# Tuning a minibinder against a bacterial transcriptional repressor

The starting design is a 65-residue minibinder modelled with one strand and one helix against its target, a transcriptional repressor from a Deltaproteobacteria bacterium.

Target sequence: MNQLRMSKKSKQSPGLTNKQALVMNLLGKTKGPLSAYAILDQLHDSGFRGPVQVYRALEKLMELGLVHRLESLNAFVACQQRTCDHQSKKTIIFTICEICGSVQELVNNGLEHVVRSLEKDIDFLTNRSVIELKGICSTCKD

Starting binder: MITPAFEFKTENGLSILVRVEGDNSPRSALLLILYILKEVFRKNGNGEDSREAEREVRRLLRSLQ

Structure prediction before any mutation:
């Protein structure tokens, strides 16, 4: 089969380059979103020389659906819902706490129906619509 | 890729950002944003915020001619 030494290598998702896997692992371990510069700072000793390399990795991870960009924060978060849900969703909602930075990813059926109904009326199929709600979570309200 | 986004802040301080991914015309993106906002506010019942957000999106739609 293969060299037995490959089983000791750091865990790497199939189809990811080493740099992509490092970014994915960092985001997966981190409790909150990270900007590209925060990612670069934490991975500087791992062979990243500048932000372009980080953005290239992030672009691929977003293309694969493994990472989401949060526009309101200019930051990135690992995808939290990784069940093999093969049904395409037209909407995604992020809640972001302004105090603790916690991010939750969710889908709302009412909103999903509105978007699907509208696609039939105005045009053809669109990509995803993203809603970011920035406020204060129940834990931090106290 | 540049994705159009609309941001609105409610009276109680909630910030709502809606963006539409993909190669949509600006008009189609704003219509989608309008209906998303209407649904968001329908569940929460905040009439004044809903009317102001709708006015802002309709203003943007008119500016596209």
């Amino acid at each position: 089969m293969n060299q037995l030494r490959m089983s000791k290598k750091s865990k790497q998702s199939p189809g990811l380059t080493n740099k992509q896997a490092l970014v994915m692992n960092l985001l997966g371990k981190t409790k909150g979103p990270l900007s590209a510069y925060a990612i670069l700072d934490q991975l500087h000793d791992s062979g990243f020389r500048g932000p372009v390399q980080v953005y290239r990795a992030l672009e691929k991870l977003m293309e694969l659906g493994l990472v989401h960009r949060l526009e309101s924060l200019n930051a990135f978060v690992a995808c939290q819902q990784r069940t093999c849900d093969h049904q395409s969703k037209k909407t995604i909602i992020f809640t972001i706490c302004e105090i603790c930075g916690s991010v939750q990813e969710l889908v709302n059926n009412g909103l999903e129906h509105v978007v699907r109904s509208l696609e039939k009326d105005i045009d053809f199929l669109t990509n995803r619509s993203v809603i970011e709600l920035k406020g204060i979570c129940s834990t931090c309200k106290d | 890729m540049i994705t159009p986004a609309f941001e609105f802040k409610t009276e109680n301080g909630l910030s709502i950002l809606v963006r539409v991914e993909g190669d949509n015309s600006p008009r189609s993106a704003l219509l989608l944003i309008l209906y998303i906002l209407k649904e968001v506010f329908r569940k929460n019942g905040n009439g004044e915020d809903s009317r102001e957000a709708e006015r802002e999106v309709r203003r943007l739609l008119r500016s596209l001619q």

The binder's second strand pairs with a target strand: binder Ser15, Leu17, Arg19 and Glu21 make backbone hydrogen bonds with target Lys134, Glu132, Val130 and Arg128, respectively. Alongside, the binder's first helix sets Leu32, Tyr35, Ile36 and Glu39 against a hydrophobic target surface formed by Leu111, Val114, Val115, Leu118 and Ile131.

All structures and outcomes here are computed predictions, not laboratory measurements. Each variant is built on and compared with the best design so far, called the reference.

## Variant 1

What do L14V and L17V do to the starting design?

Result: They are predicted to destabilize the complex greatly. On the binder strand, Val14 loses leucine's contact with target Leu133. Val17 keeps its backbone hydrogen bond but no longer packs against target Glu71, Ser72 and Glu132, suggesting that valine is too short here.

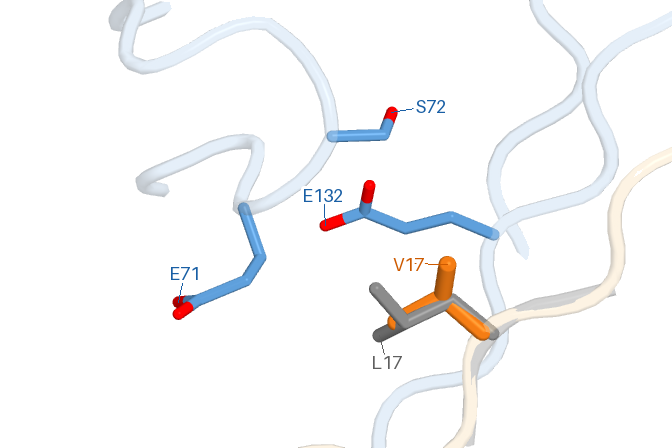
L17V beside target Glu71, Ser72 and Glu132, with the old side chain gray, the new one orange and target residues blue. Here and below, any dashes link polar atoms that lie close in one sampled model; the text goes by what most predictions agree on, which may be fewer bonds.

## Variant 2

How do V20I and E39K fare?

Result: The calculation strongly disfavors them and finds no reliable binding arrangement. Binder Val20 only grazes target Arg128 and Ser129, while binder Glu39 rests on target Leu111 and Val114. Either the added strand bulk or the charge reversal on the helix could be responsible.

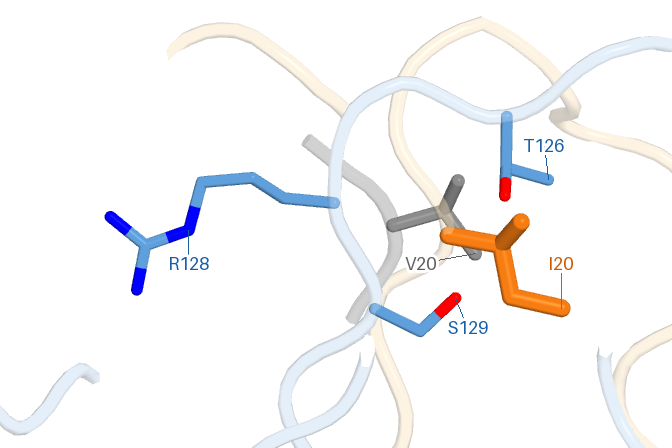
V20I with target Thr126, Arg128 and Ser129.

## Variant 3

What follows from E21K and S28P?

Result: The pair is predicted to be very damaging, leaving the binder's placement uncertain. Binder Glu21 pairs through its backbone with target Arg128, whose charge might repel a lysine. Proline, lacking a backbone NH, might instead disturb the binder helix near target Ile122.

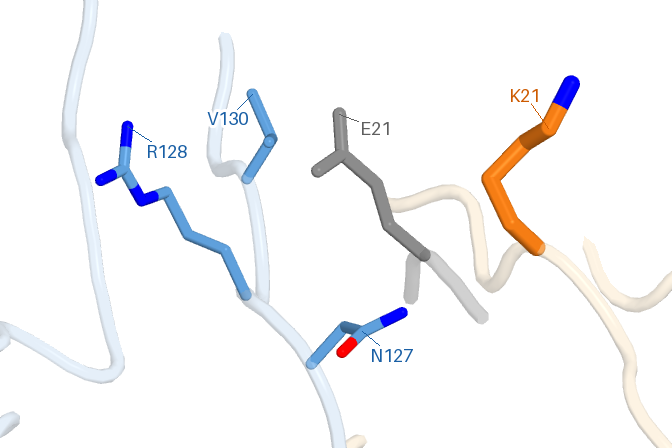
E21K laid onto the reference pose, with target Asn127, Arg128 and Val130.

## Variant 4

What is the effect of R19E with E21F?

Result: This variant is heavily disfavored and cannot be docked with confidence. In the reference, binder Arg19 hydrogen-bonds to the backbone of target Arg69, lies against Glu71 and forms a salt bridge with Glu132. Glutamate would plausibly be repelled there, though the binder's new Phe21 may also contribute.

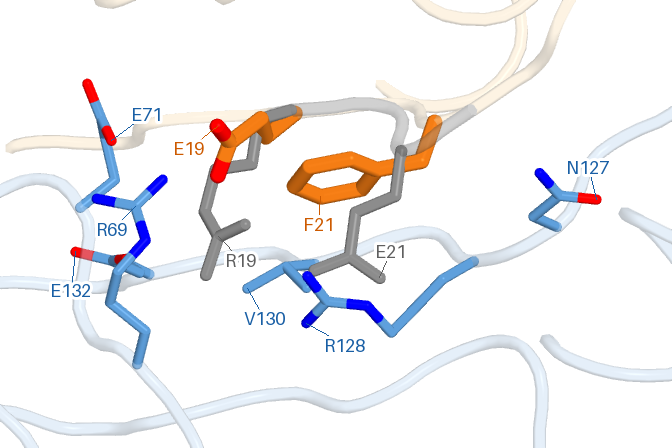
R19E and E21F with target Arg69, Glu71, Arg128, Val130 and Glu132.

## Variant 5

How does the complex respond to V20L and S28Y?

Result: It is predicted to be severely destabilized, with no well-defined binding mode. Binder Val20 on the strand and Ser28 on the helix make only glancing contact in the reference, but light contact need not mean room for larger side chains.

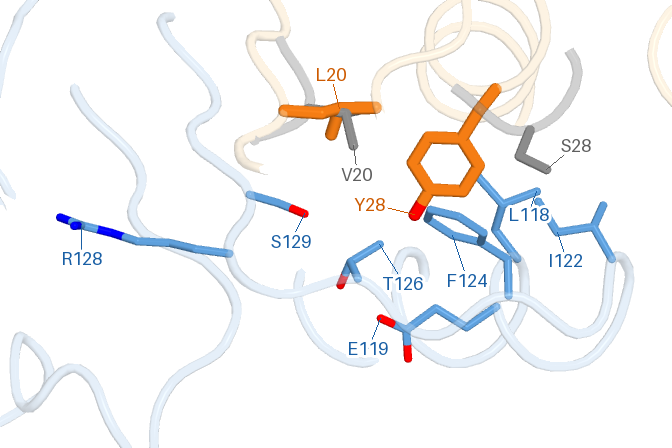
S28Y and V20L with target Leu118, Ile122, Phe124, Arg128 and Ser129.

## Variant 6

What happens with V18Y and R19M?

Result: They are strongly disfavored by the calculation, and no dependable complex emerges. Tyrosine may crowd the spot where binder Val18 meets target Ile131, and methionine cannot reproduce arginine's polar bonds to target Arg69 and Glu132.

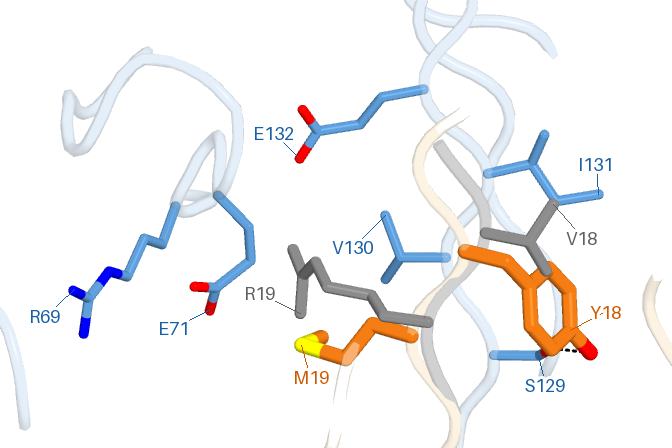
R19M and V18Y with target Arg69, Glu71, Val130, Ile131 and Glu132.

## Variant 7

How do L14Y and L17Y compare with the reference?

Result: They are predicted to be highly damaging. The binder's leucines lie against target Leu133 and the Glu71, Ser72 and Glu132 patch. Large, rigid rings may fit poorly, but the variant's placement is too uncertain to tell which matters.

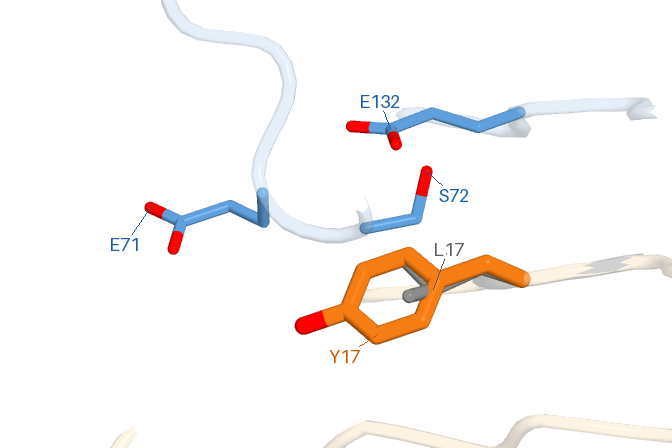
L17Y with target Glu71, Ser72 and Glu132.

## Variant 8

What comes of I36F and E39D on the binder helix?

Result: The calculation disfavors them sharply and settles on no convincing orientation. Binder Ile36 nestles among target Leu111, Val115 and Ile131, a space phenylalanine could overfill. Aspartate also suits helices less well than glutamate, so the cause is ambiguous.

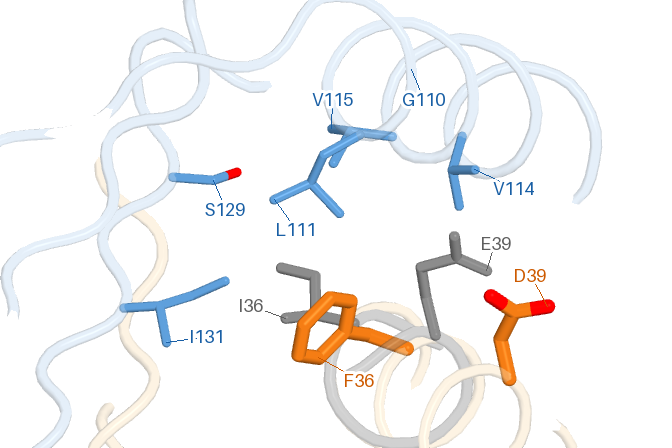
I36F and E39D with target Leu111, Val114, Val115 and Ile131.

## Variant 9

What is the effect of S25N with S28K?

Result: They are predicted to stabilize the complex, and both enter the reference. Binder Ser25, in a loop, has no steady partner, whereas Asn25 meets target Phe124. Where binder Ser28 only brushes target Ile122, Lys28 lies along Ile122 and Phe124 and hydrogen-bonds to the backbones of Ile122 and Asp123. Lysine seems suited to this site, offering a hydrocarbon stem for packing and an amino tip for backbone carbonyls. Binder Val20, Glu21 and Ala29 also gain contacts with target Thr126, Asn127 and Phe124, respectively.

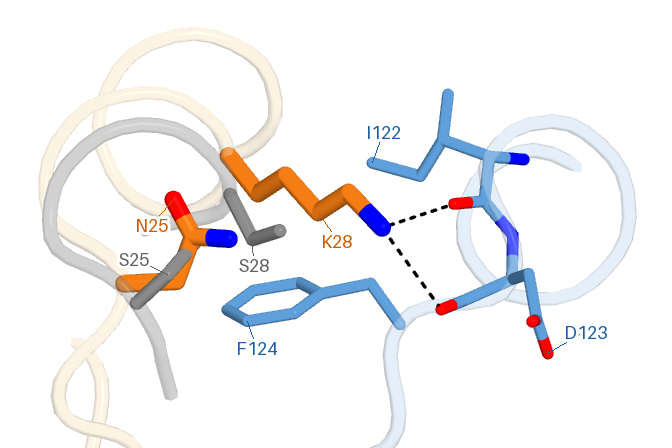
S28K and S25N with target Ile122, Asp123 and Phe124.

## Variant 10

How do S15D and V18L fare on this reference?

Result: They are predicted to be very damaging. Binder Asp15 keeps the backbone bond to target Lys134 but loses the packing, while Leu18 still meets target Ile131. The binder helix loses packing with target Leu111, Val115 and Ile122, perhaps because leucine nudges it aside.

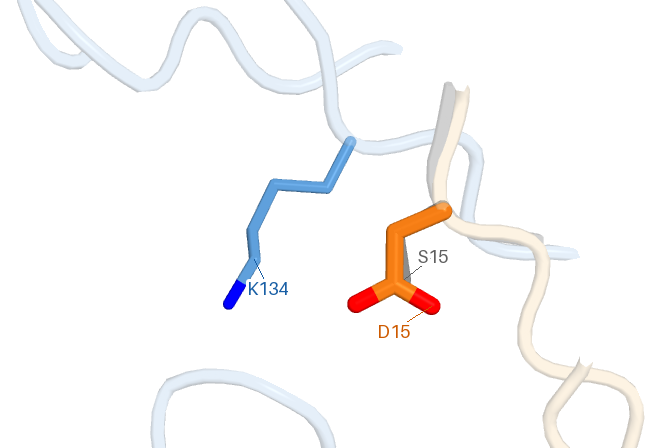
S15D with target Lys134.

## Variant 11

What do I36M and E39D do?

Result: They are strongly disfavored by the calculation. Both binder helix positions keep their partners, and Met36 adds target Ser129, so the contacts do not explain the outcome. E39D is shared with variant 8, which makes it a suspect without isolating it.

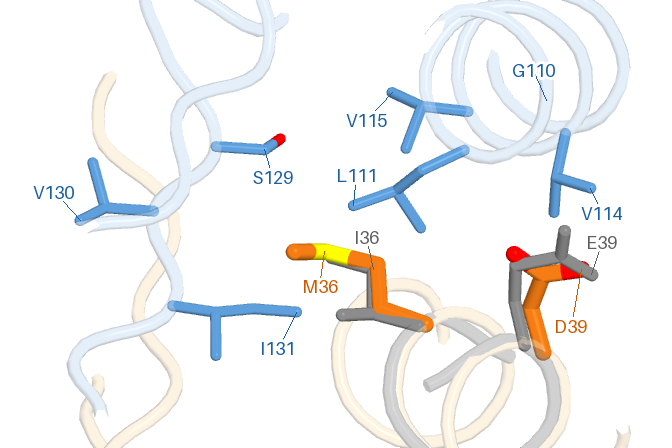
I36M and E39D with target Leu111, Val114, Val115, Ser129 and Ile131.

## Variant 12

What happens with G22A and V40L?

Result: The pair is predicted to be advantageous and is carried forward. In the binder loop, Gly22 skims target Leu125 and Asn127, whereas Ala22 settles against Phe124 and Thr126. On the binder helix, Leu40 just reaches target Leu111 and Ile131, where valine has no steady contact, and Glu39 gains target Gly110. Filling small gaps may outweigh the loss of two polar links, binder Arg19 to target Glu132 and binder Lys43 to target Asn108.

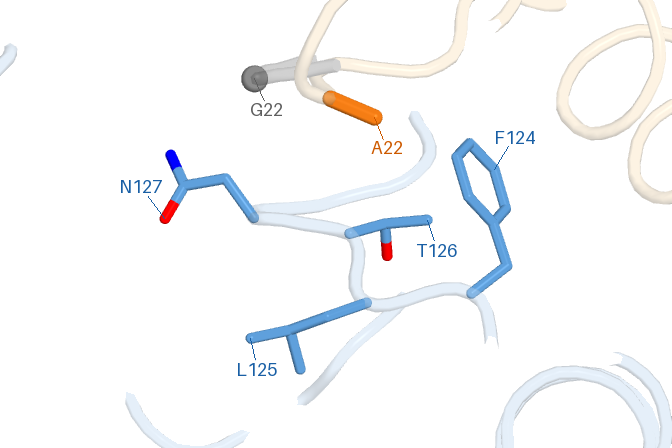
G22A with target Phe124, Leu125, Thr126 and Asn127.

## Variant 13

What follows from D23I and E39R?

Result: They are predicted to destabilize the complex severely, leaving no trustworthy arrangement. Binder Asp23, in the loop, hardly contacts target Phe124, while Glu39 lies against the target helix. As in variant 2, a positive charge at binder position 39 may be at fault, but again it has a companion substitution.

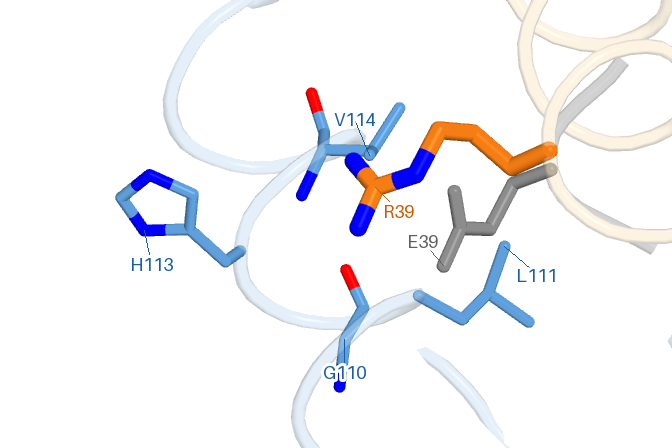
E39R laid onto the reference pose, with target Gly110, Leu111, His113 and Val114.

## Variant 14

How does T10A with L17V fare?

Result: It is disfavored by the calculation. Binder position 10, on the first strand, has no steady target contact either way. Binder Val17 still packs against target Glu71 but not Ser72 or Glu132, a loss apparently not repaid by a new salt bridge from binder Arg19 to Glu71.

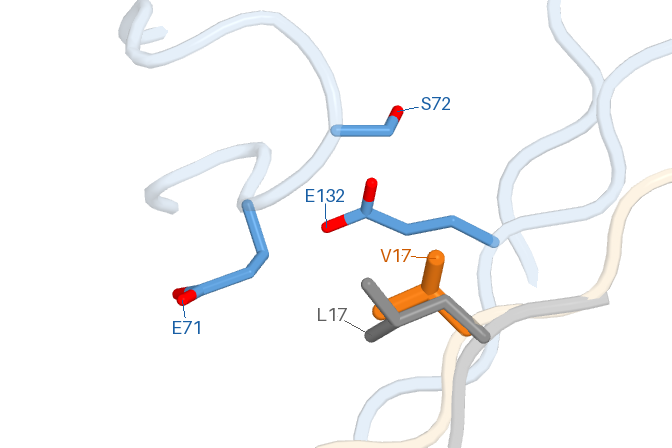
L17V with target Glu71, Ser72 and Glu132.

## Variant 15

What if L17V comes with R42E?

Result: The combination is predicted to be highly damaging. Binder Val17 sheds the same contacts as in variant 14, and binder Glu39 loses target Gly110. Neither Arg42 nor Glu42 steadily touches the target, so the larger penalty may reflect altered charges within the binder helix.

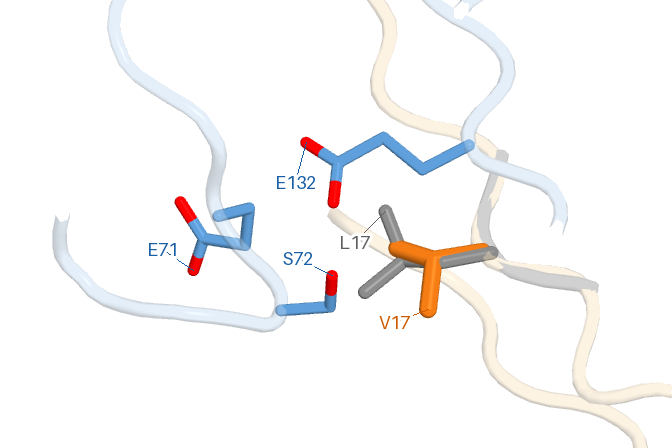
L17V beside target Glu71, Ser72 and Glu132.

## Variant 16

What comes of K28F and L32F?

Result: They are heavily disfavored, and the binder cannot be placed reliably. Phenylalanine cannot make lysine's hydrogen bonds to the backbones of target Ile122 and Asp123. A ring may also be too bulky where binder Leu32 meets target Val115 and Leu118.

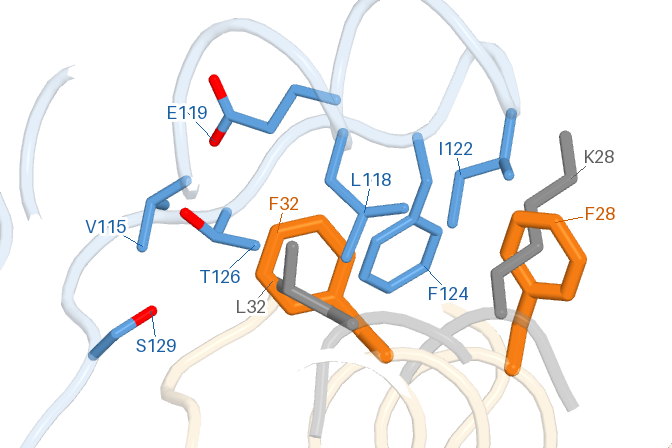
L32F and K28F with target Val115, Leu118, Ile122 and Phe124.

## Variant 17

How does the complex respond to L17F and A22N?

Result: It is predicted to be greatly destabilized. Binder Phe17 retains leucine's partners, while Asn22 trades alanine's packing for faint contact along the target's Phe124 to Asn127 stretch. This points toward the larger, polar asparagine, without clearing phenylalanine.

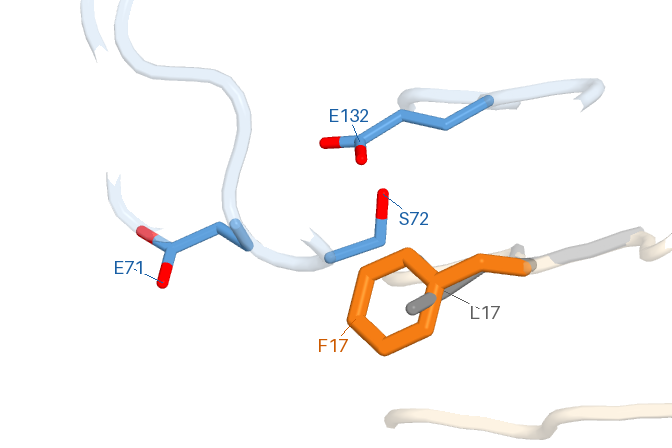
L17F with target Glu71, Ser72 and Glu132.

## Variant 18

What do V18I and A22V do?

Result: They are disfavored by the calculation. Binder Ile18 still meets target Ile131, and Val22 still meets target Phe124 and Thr126. Despite some gains elsewhere, binder Lys28 loses its hydrogen bonds to the target backbone and binder Val20 leaves Thr126. The added bulk may shift these neighbors.

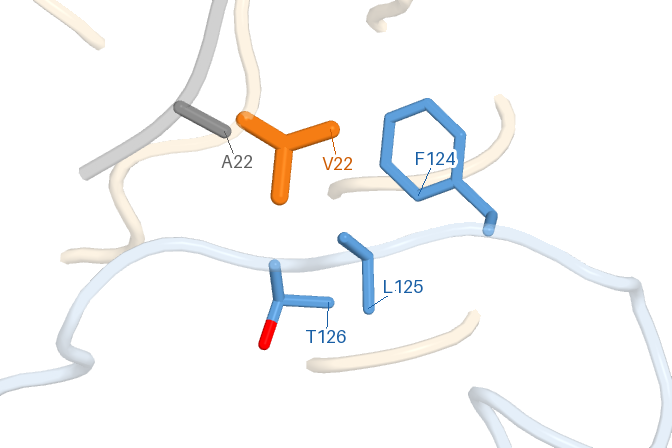
A22V with target Phe124, Leu125 and Thr126.

## Variant 19

What is the effect of L14D with Y35E?

Result: They are predicted to be tolerated, with essentially no change, and the reference stands. Binder Asp14 contacts target Gly135 in place of Leu133, and Glu35 rests on target Leu118 as tyrosine does, probably through its methylene groups.

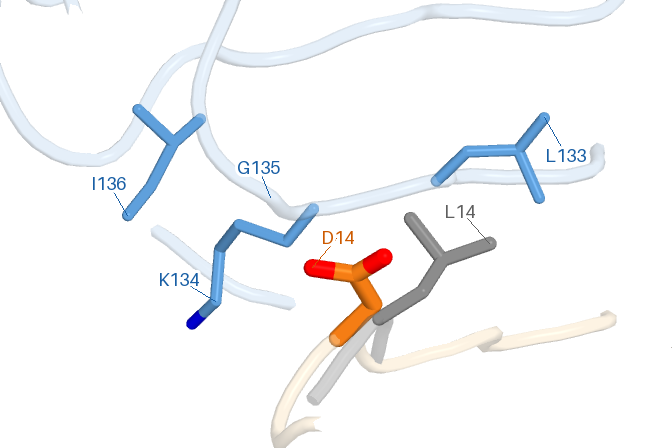
L14D with target Leu133, Lys134, Gly135 and Ile136.

## What the target wants from a binder

The best design is variant 12, carrying G22A, S25N, S28K and V40L. The calculation strongly favors it over the start and models its interface confidently.

Final binder: MITPAFEFKTENGLSILVRVEADNNPRKALLLILYILKELFRKNGNGEDSREAEREVRRLLRSLQ

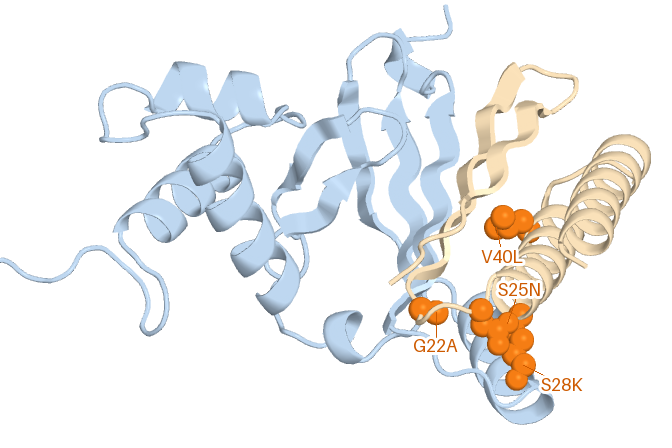
The final complex, with the target pale blue, the binder pale orange and side chains that differ from the start as orange spheres.

The predictions favor a binder strand paired with the target's Asn127 to Lys134 stretch. It presents aliphatic Ile16 and Val18 to target Leu133 and Ile131, with leucine at 17 and arginine at 19 near target Glu71. Around target Phe124, they favor a small Ala22, a polar Asn25 and a long hydrogen-bond donor, Lys28. On the binder helix, they favor aliphatic Leu32, Ile36 and Leu40, together with Glu39, facing the target's hydrophobic surface. Binder positions 14 and 35 appear more permissive, accepting acidic residues together.

The predictions argue against valine at binder position 17, replacing Arg19 or Glu39, enlarging Val18, Val20 or Ala22, and aromatic rings at 17, 28, 32 or 36. Because every variant carries two substitutions, each single-position preference remains an inference.